The target is the UPF0235 protein ASE94_05530 from Devosiaceae.

Target sequence: MLSLRVTPNAGRDAIDGIEQRDDGTAVLRLRVSAVPDKGKANAAVLALLAKSLSIPKSSLTLVSGELSRFKTVHVVGDIDILVSRLSTLG

Starting nanobody, numbered sequentially along the chain: QVQLQESGGGLVQAGGSLRLSCAGSGRDSGFFREAWFRQAPGKEREFVSSIYLSLGRKVYRDSVKGRFTIARDNAANAVYLQMNSLKPEDTAVYYCAAALLVGAMQYWGQGTQVTVSS

This is the structural model for those sequences.
Amino acid sequence: MLSLRVTPNAGRDAIDGIEQRDDGTAVLRLRVSAVPDKGKANAAVLALLAKSLSIPKSSLTLVSGELSRFKTVHVVGDIDILVSRLSTLG
Amino acid sequence: QVQLQESGGGLVQAGGSLRLSCAGSGRDSGFFREAWFRQAPGKEREFVSSIYLSLGRKVYRDSVKGRFTIARDNAANAVYLQMNSLKPEDTAVYYCAAALLVGAMQYWGQGTQVTVSS
């Protein structure tokens, strides 16, 4: 599971890094240029994640937060490889 | 199955030091993020410190900055919390926690009691 904070309608698609919140939870901050039209922003988020993690887009499923800036994505794959790739994102 | 086991708790006088350890089993690889939380009687569990796998980024609760140090020993597959200049307010059950990915903690230890007497 990946916890995301998404900024739609940005100037470009980017992963901004990892934010730790005051309660000790963490989120991955993303920006997408897609407008906050339901399917378009969500599709752009999954595409950006797939590219940044070097995994197939089919390995990613939006689990919650379809209409929210705070989203949860399920990722299928080798956990050790995913941990390593996430550790390079800043 | 992943399990976390804390050790190193005990009774210490104010101003003293303790070192907590968190040993992982069921997984030889590291976690994306490991942390310490604590819970005093009648209070909500609170974040104390965390360490990220890559680059060793460390985060501390403001009230423990400069007194506590988190560190990871990759060879031992363990995380440590060095607690110096302990105060009675630090008295709590301390929990080790870990997350494989970005998000909430997925694995929790059973807790170790730390008691700081005045």

All structures and outcomes below are computed predictions, plausible but untested by measurement.

## Mutant 1: CDR2

Versus the starting design, the first baseline, Y52L/L53P is predicted to bind about equally well. Leu52 keeps the tyrosine's contact with target Ile18 and replaces its hydrogen bond to target Gln20 with packing. Leu53 only grazes the target helix, so Pro53 has little to lose. Neither substitution is retained.

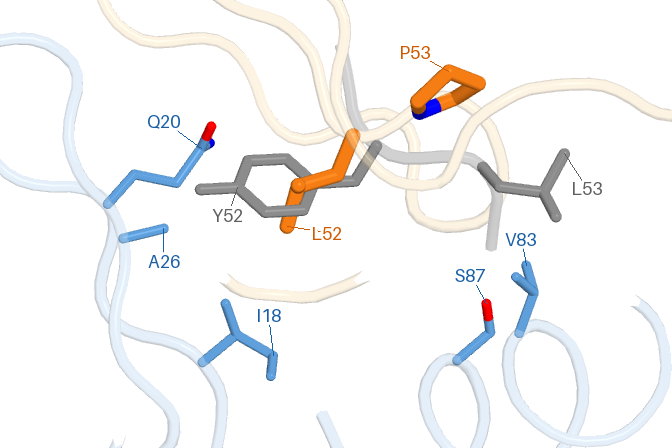
Y52L/L53P near target Ile18, Gln20 and Ser87, with old side chains gray, new ones orange and target residues blue. Here and below, any dashes link polar atoms that lie close in one sampled model; the text follows the consensus of the predictions, so the two can differ.

## Mutant 2: CDR1 and CDR3

R33K/V102P likely disfavors complex formation. In the baseline, Arg33 hydrogen-bonds to the backbone of target Gly24, while Val102 lies against a broad hydrophobic patch and pairs its backbone with target Ser3. The mutant has no reliable docked structure, so the cause is unclear, and the baseline stands.

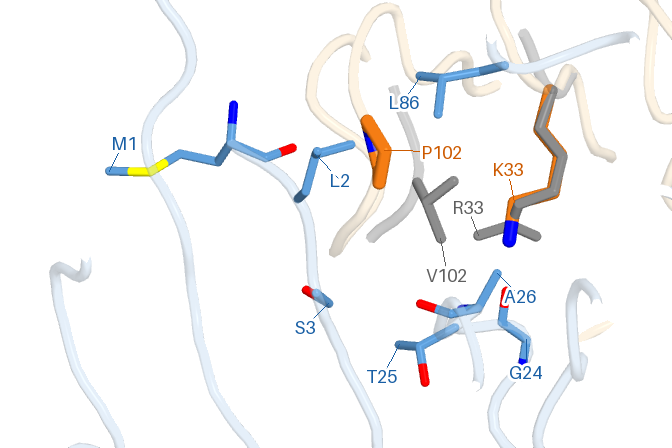
R33K/V102P overlaid on the baseline pose, near target Leu2, Ser3, Gly24 and Ala26.

## Mutant 3: CDR2 and CDR3

The predicted verdict on S50T/Y52F/G103A is detrimental. Baseline Ser50 and Tyr52 both hydrogen-bond to target Gln20, and Gly103 pairs with the backbone of target Ala26. Phenylalanine lacks the tyrosine hydroxyl, and the added methyl groups may crowd the other two sites, but the binding mode is too uncertain to tell. The mutant is discarded.

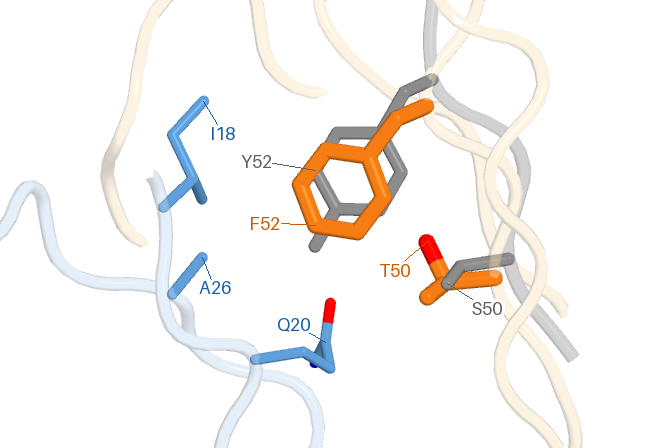
S50T and Y52F near target Ile18, Gln20 and Ala26.

## Mutant 4: CDR1 and CDR3

The R33Q/V102P mutant should bind far more tightly than the baseline, which it replaces. Gln33 preserves the bond to target Gly24 and adds one to target Gln20. Pro102 touches less of the hydrophobic patch than valine but keeps the backbone bond to target Ser3, perhaps while stiffening CDR3. Mutant 2 differs only at position 33, so glutamine is clearly favored over lysine alongside Pro102, plausibly because its amide both donates and accepts hydrogen bonds.

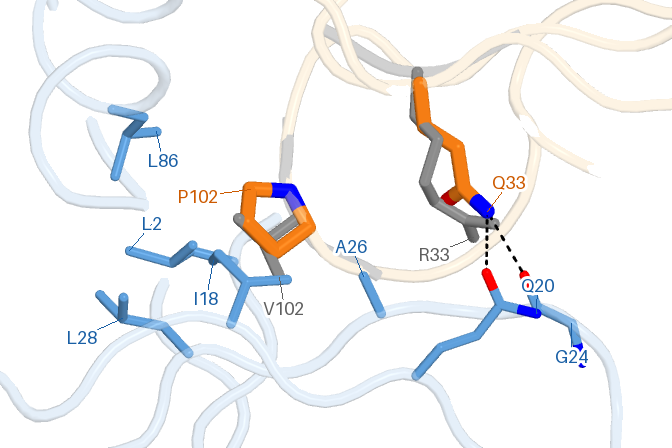
R33Q/V102P near target Leu2, Gln20, Gly24 and Ala26.

## Mutant 5: CDR1 and CDR2

Relative to the new baseline, R27F/R57Q/V59L is predicted to bind far worse, and it is dropped. Phenylalanine cannot reproduce the salt bridge from Arg27 to target Asp80. The other substitutions alter Arg57, which bonds to the backbone of target Ile18, and Val59, which rests on target Gln20. With no dependable pose, the loss cannot be apportioned.

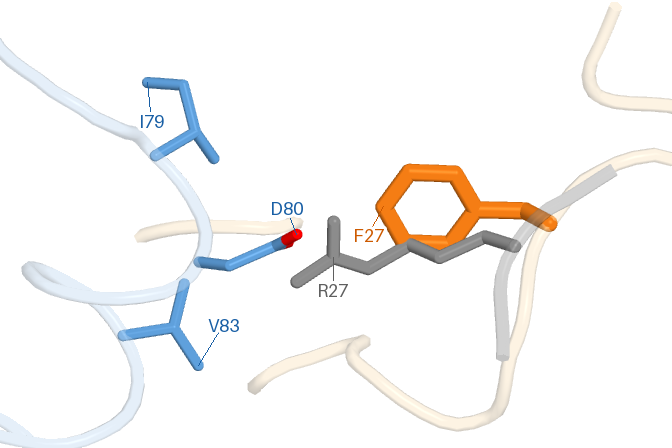
R27F near target Ile79, Asp80 and Val83.

## Mutant 6: CDR1 and CDR3

F31Y/L101Y/M105F likely favors complex formation, and all three substitutions enter the baseline. Whereas Leu101 contacts target Ile79 and Leu86, Tyr101 spreads across target Met1, Leu2, Val75, Leu82, Val83 and Leu86. Phe105 settles on target Gly24 and Thr25, where methionine only brushes Gly24. Position 31 stays peripheral. Wider aromatic coverage probably explains the gain, although no substitution is tested alone.

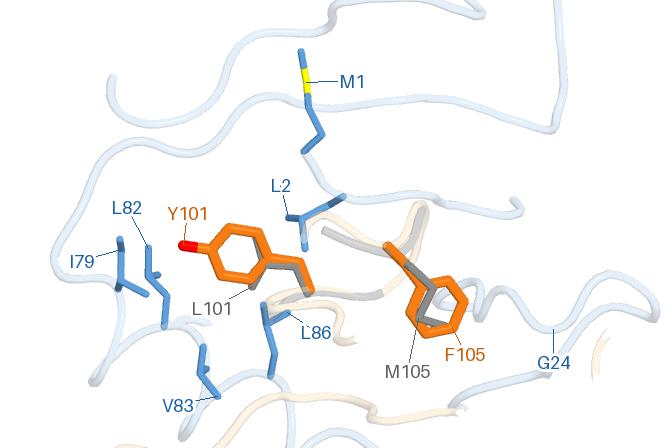
L101Y and M105F near target Met1, Leu2, Gly24, Leu82 and Leu86.

## Mutant 7: CDR1 and CDR2

F32L/V59T is judged strongly detrimental in the model and is set aside. Phe32 spans target Ile18 on a strand and Leu86 and Ser87 on the helix, a gap leucine may fill poorly. Thr59 adds polarity where valine lies against target Gln20. No credible complex emerges to test either explanation.

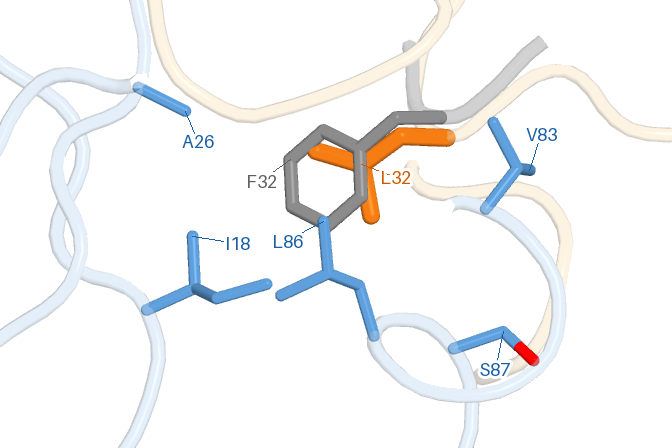
F32L near target Ile18, Leu86 and Ser87.

## Mutant 8: CDR2 and CDR3

The V59L/Y101W mutant should bind much less tightly than the baseline, which is kept. Trp101 gains a bond to the backbone of target Met1 and a contact with Ile79, but loses target Val75, Leu82 and Val83, suggesting that the larger ring fits differently. Leu59 still meets target Gln20, yet it also occurs in mutant 5 and may share responsibility.

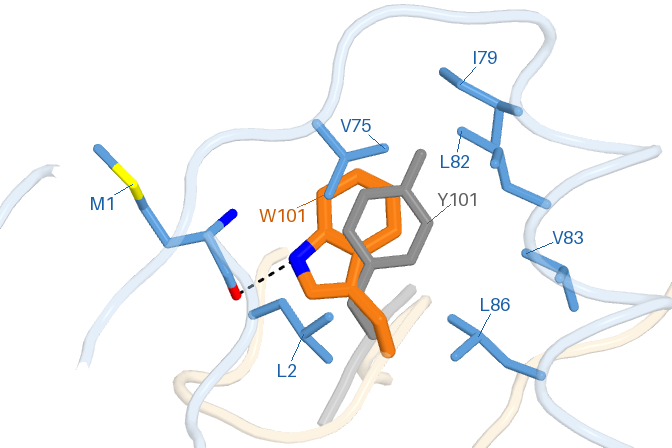
Y101W near target Met1, Val75, Ile79, Leu82 and Val83.

## Mutant 9: CDR1

Against the baseline, G30D/F32I is expected to bind far worse. Asp30 introduces a negative charge near target Val83 and the acidic Asp80, and Ile32 removes the ring bridging strand and helix. Either could be costly, but the mutant cannot be placed with confidence. It is not pursued.

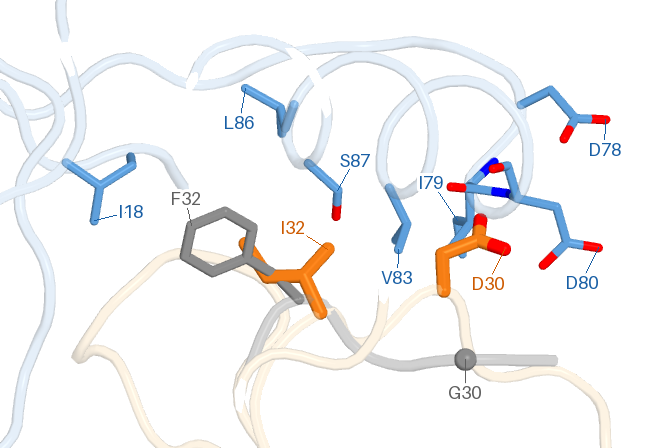
G30D/F32I overlaid on the baseline pose, near target Ile18, Asp80, Val83 and Leu86.

## Mutant 10: CDR1 and CDR2

S29N/L53I likely disfavors complex formation strongly, and the baseline remains. Asn29 touches target Asp80 without serine's hydrogen bond, and Ile53 largely withdraws from target Ser87, on which Leu53 now rests. Binder Tyr101 also loses target Met1, Val75 and Val83, hinting that these conservative changes shift the wider interface.

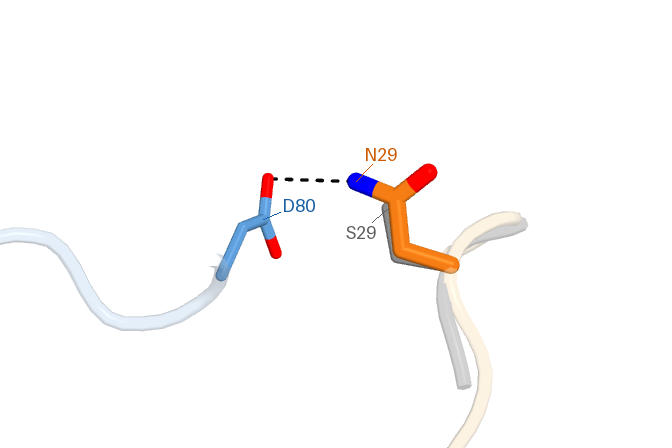
S29N beside target Asp80.

## Mutant 11: CDR1 and CDR2

The computed effect of S29G/G30P/L55G is inconsequential, so it is not adopted. Gly29 gives up the hydrogen bond to target Asp80, Pro30 only skims target Val83, as glycine does, and position 55 remains free of stable contacts. That bond thus seems dispensable here, making its loss an unlikely sole explanation for mutant 10.

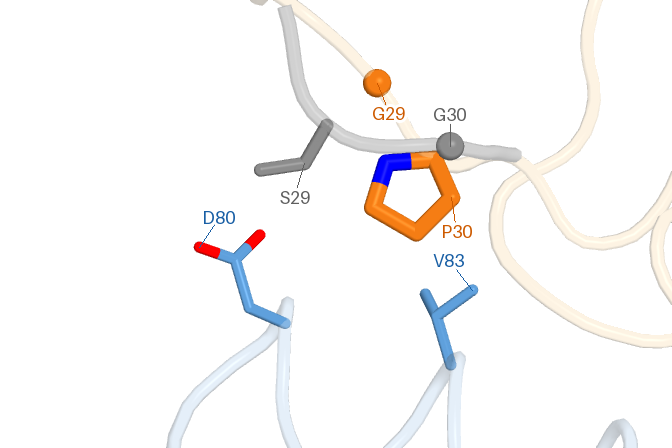
S29G and G30P near target Asp80 and Val83.

## Mutant 12: CDR1 and CDR2

The F32M/Y52W mutant should bind far less tightly than the baseline and is rejected. Met32 retains target Ile18 but loses Leu86 and Ser87. Trp52 keeps tyrosine's contacts with target Gln20 and Ala26 and adds Ile18. Meanwhile, binder Ser29, Leu53 and Ser54 all lose interactions with the helix, suggesting a looser hold on that side.

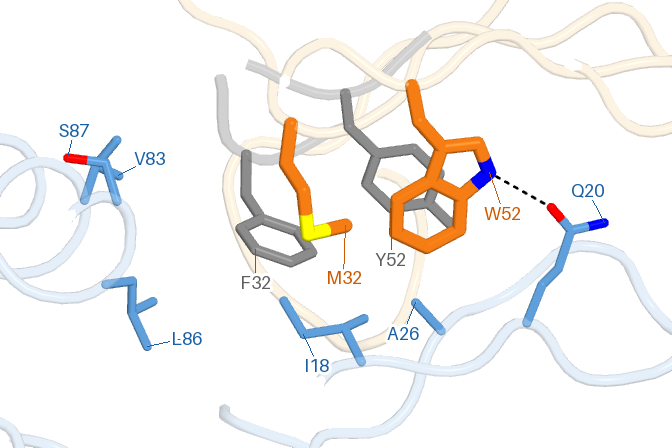
F32M/Y52W near target Ile18, Gln20, Ala26, Leu86 and Ser87.

## Mutant 13: CDR2 and CDR3

Compared with the baseline, L55G/Q106D is predicted to bind better, and both substitutions are carried forward. Neither position makes a lasting target contact before or after, and the only addition is between binder Pro102 and target Ile18. The contacts do little to explain the gain; loop conformation or charge may contribute.

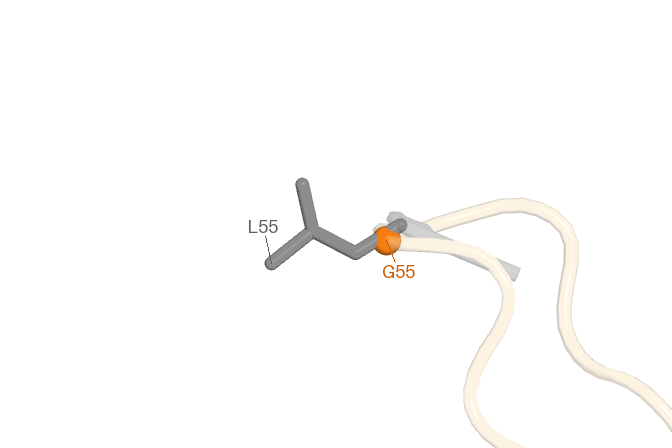
L55G, with no target residue close enough to be drawn.

## Mutant 14: CDR2 and CDR3

Y52Q/L100F/G103P likely impairs complex formation severely, leaving the baseline unchanged. Gln52 removes the ring lying on target Ala26, and Phe100 enlarges a side chain that meets target Ile79 and Val83. Proline has no backbone NH, which could disrupt the pairing of position 103 with target Ala26. Without a trustworthy structure, these remain inferences.

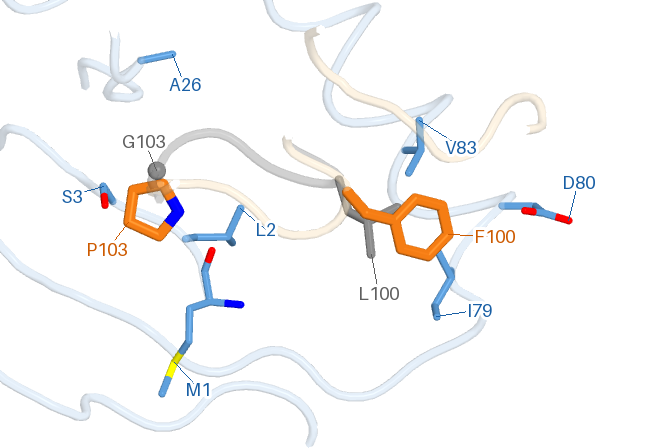
L100F and G103P overlaid on the baseline pose, near target Ala26, Ile79 and Val83.

## Mutant 15: CDR1 and CDR3

The model finds F32G/A104G highly detrimental, and it goes no further. Gly32 removes the side chain covering target Ile18, Leu86 and Ser87, whereas Ala104 has only slight contact with target Thr25 to lose. The missing ring is the likelier cause, though the mutant's placement is unresolved.

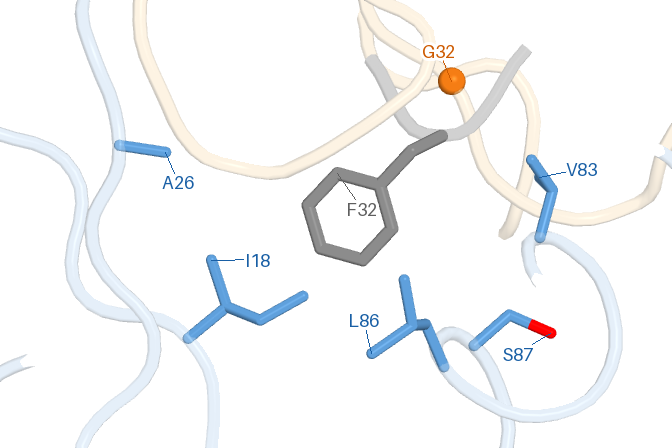
F32G near target Ile18, Leu86 and Ser87.

## Mutant 16: CDR1 and CDR3

The F32Y/L100I mutant should bind less tightly than the baseline and is not retained. Tyr32 preserves phenylalanine's contacts, which may explain why the loss is milder than in the other position 32 mutants. Ile100 pulls away from target Ile79 and Val83, and binder Tyr101 and Pro102 shed some packing, so the β-branched side chain may fit poorly.

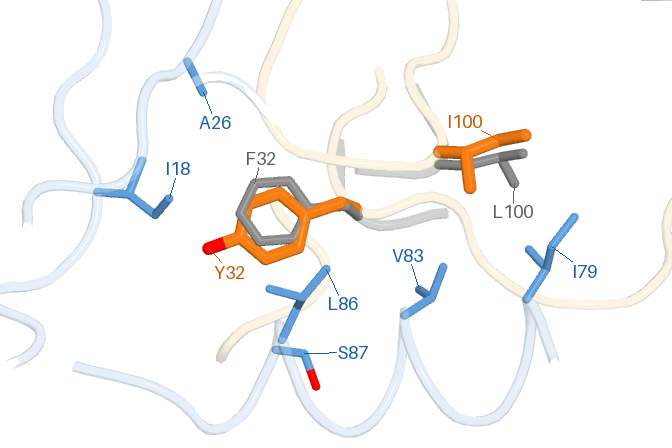
F32Y/L100I near target Ile18, Ile79, Val83, Leu86 and Ser87.

## Final design and target preferences

The best design is mutant 13, which carries F31Y/L55G/R33Q/L101Y/V102P/M105F/Q106D. It has a confidently modelled interface and is predicted to bind far better than the start.

Final sequence: QVQLQESGGGLVQAGGSLRLSCAGSGRDSGYFQEAWFRQAPGKEREFVSSIYLSGGRKVYRDSVKGRFTIARDNAANAVYLQMNSLKPEDTAVYYCAAALYPGAFDYWGQGTQVTVSS

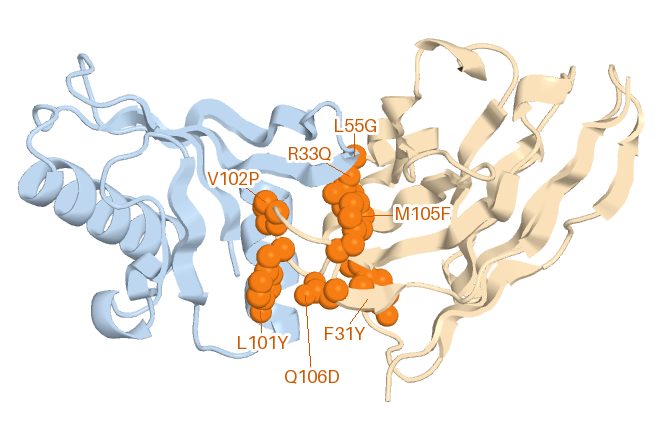
The final complex, with the target pale blue, the binder pale orange and the substituted side chains as orange spheres.

The predictions favor close hydrophobic coverage of the surface between the target's helix and strands. On the binder, Phe32 spans target Ile18 and Leu86, Leu100 meets Ile79 and Val83, and Tyr101 reaches from the target's N-terminus to its helix. Binder Pro102 and Gly103 pair with the backbones of target Ser3 and Ala26, while Phe105 covers target Gly24 and Thr25.

The favored polar contacts center on target Gln20, which bonds to the neutral side chains of binder Gln33, Ser50 and Tyr52, with Val59 alongside. Binder Arg27 complements target Asp80, and Arg57 bonds to the backbone of target Ile18.

The predictions argue against non-aromatic residues at binder position 32, lysine at 33, tryptophan at 101, and replacing Val59, Leu100 or Gly103. Apart from the comparison at position 33, these cautions rest on combined substitutions and remain provisional.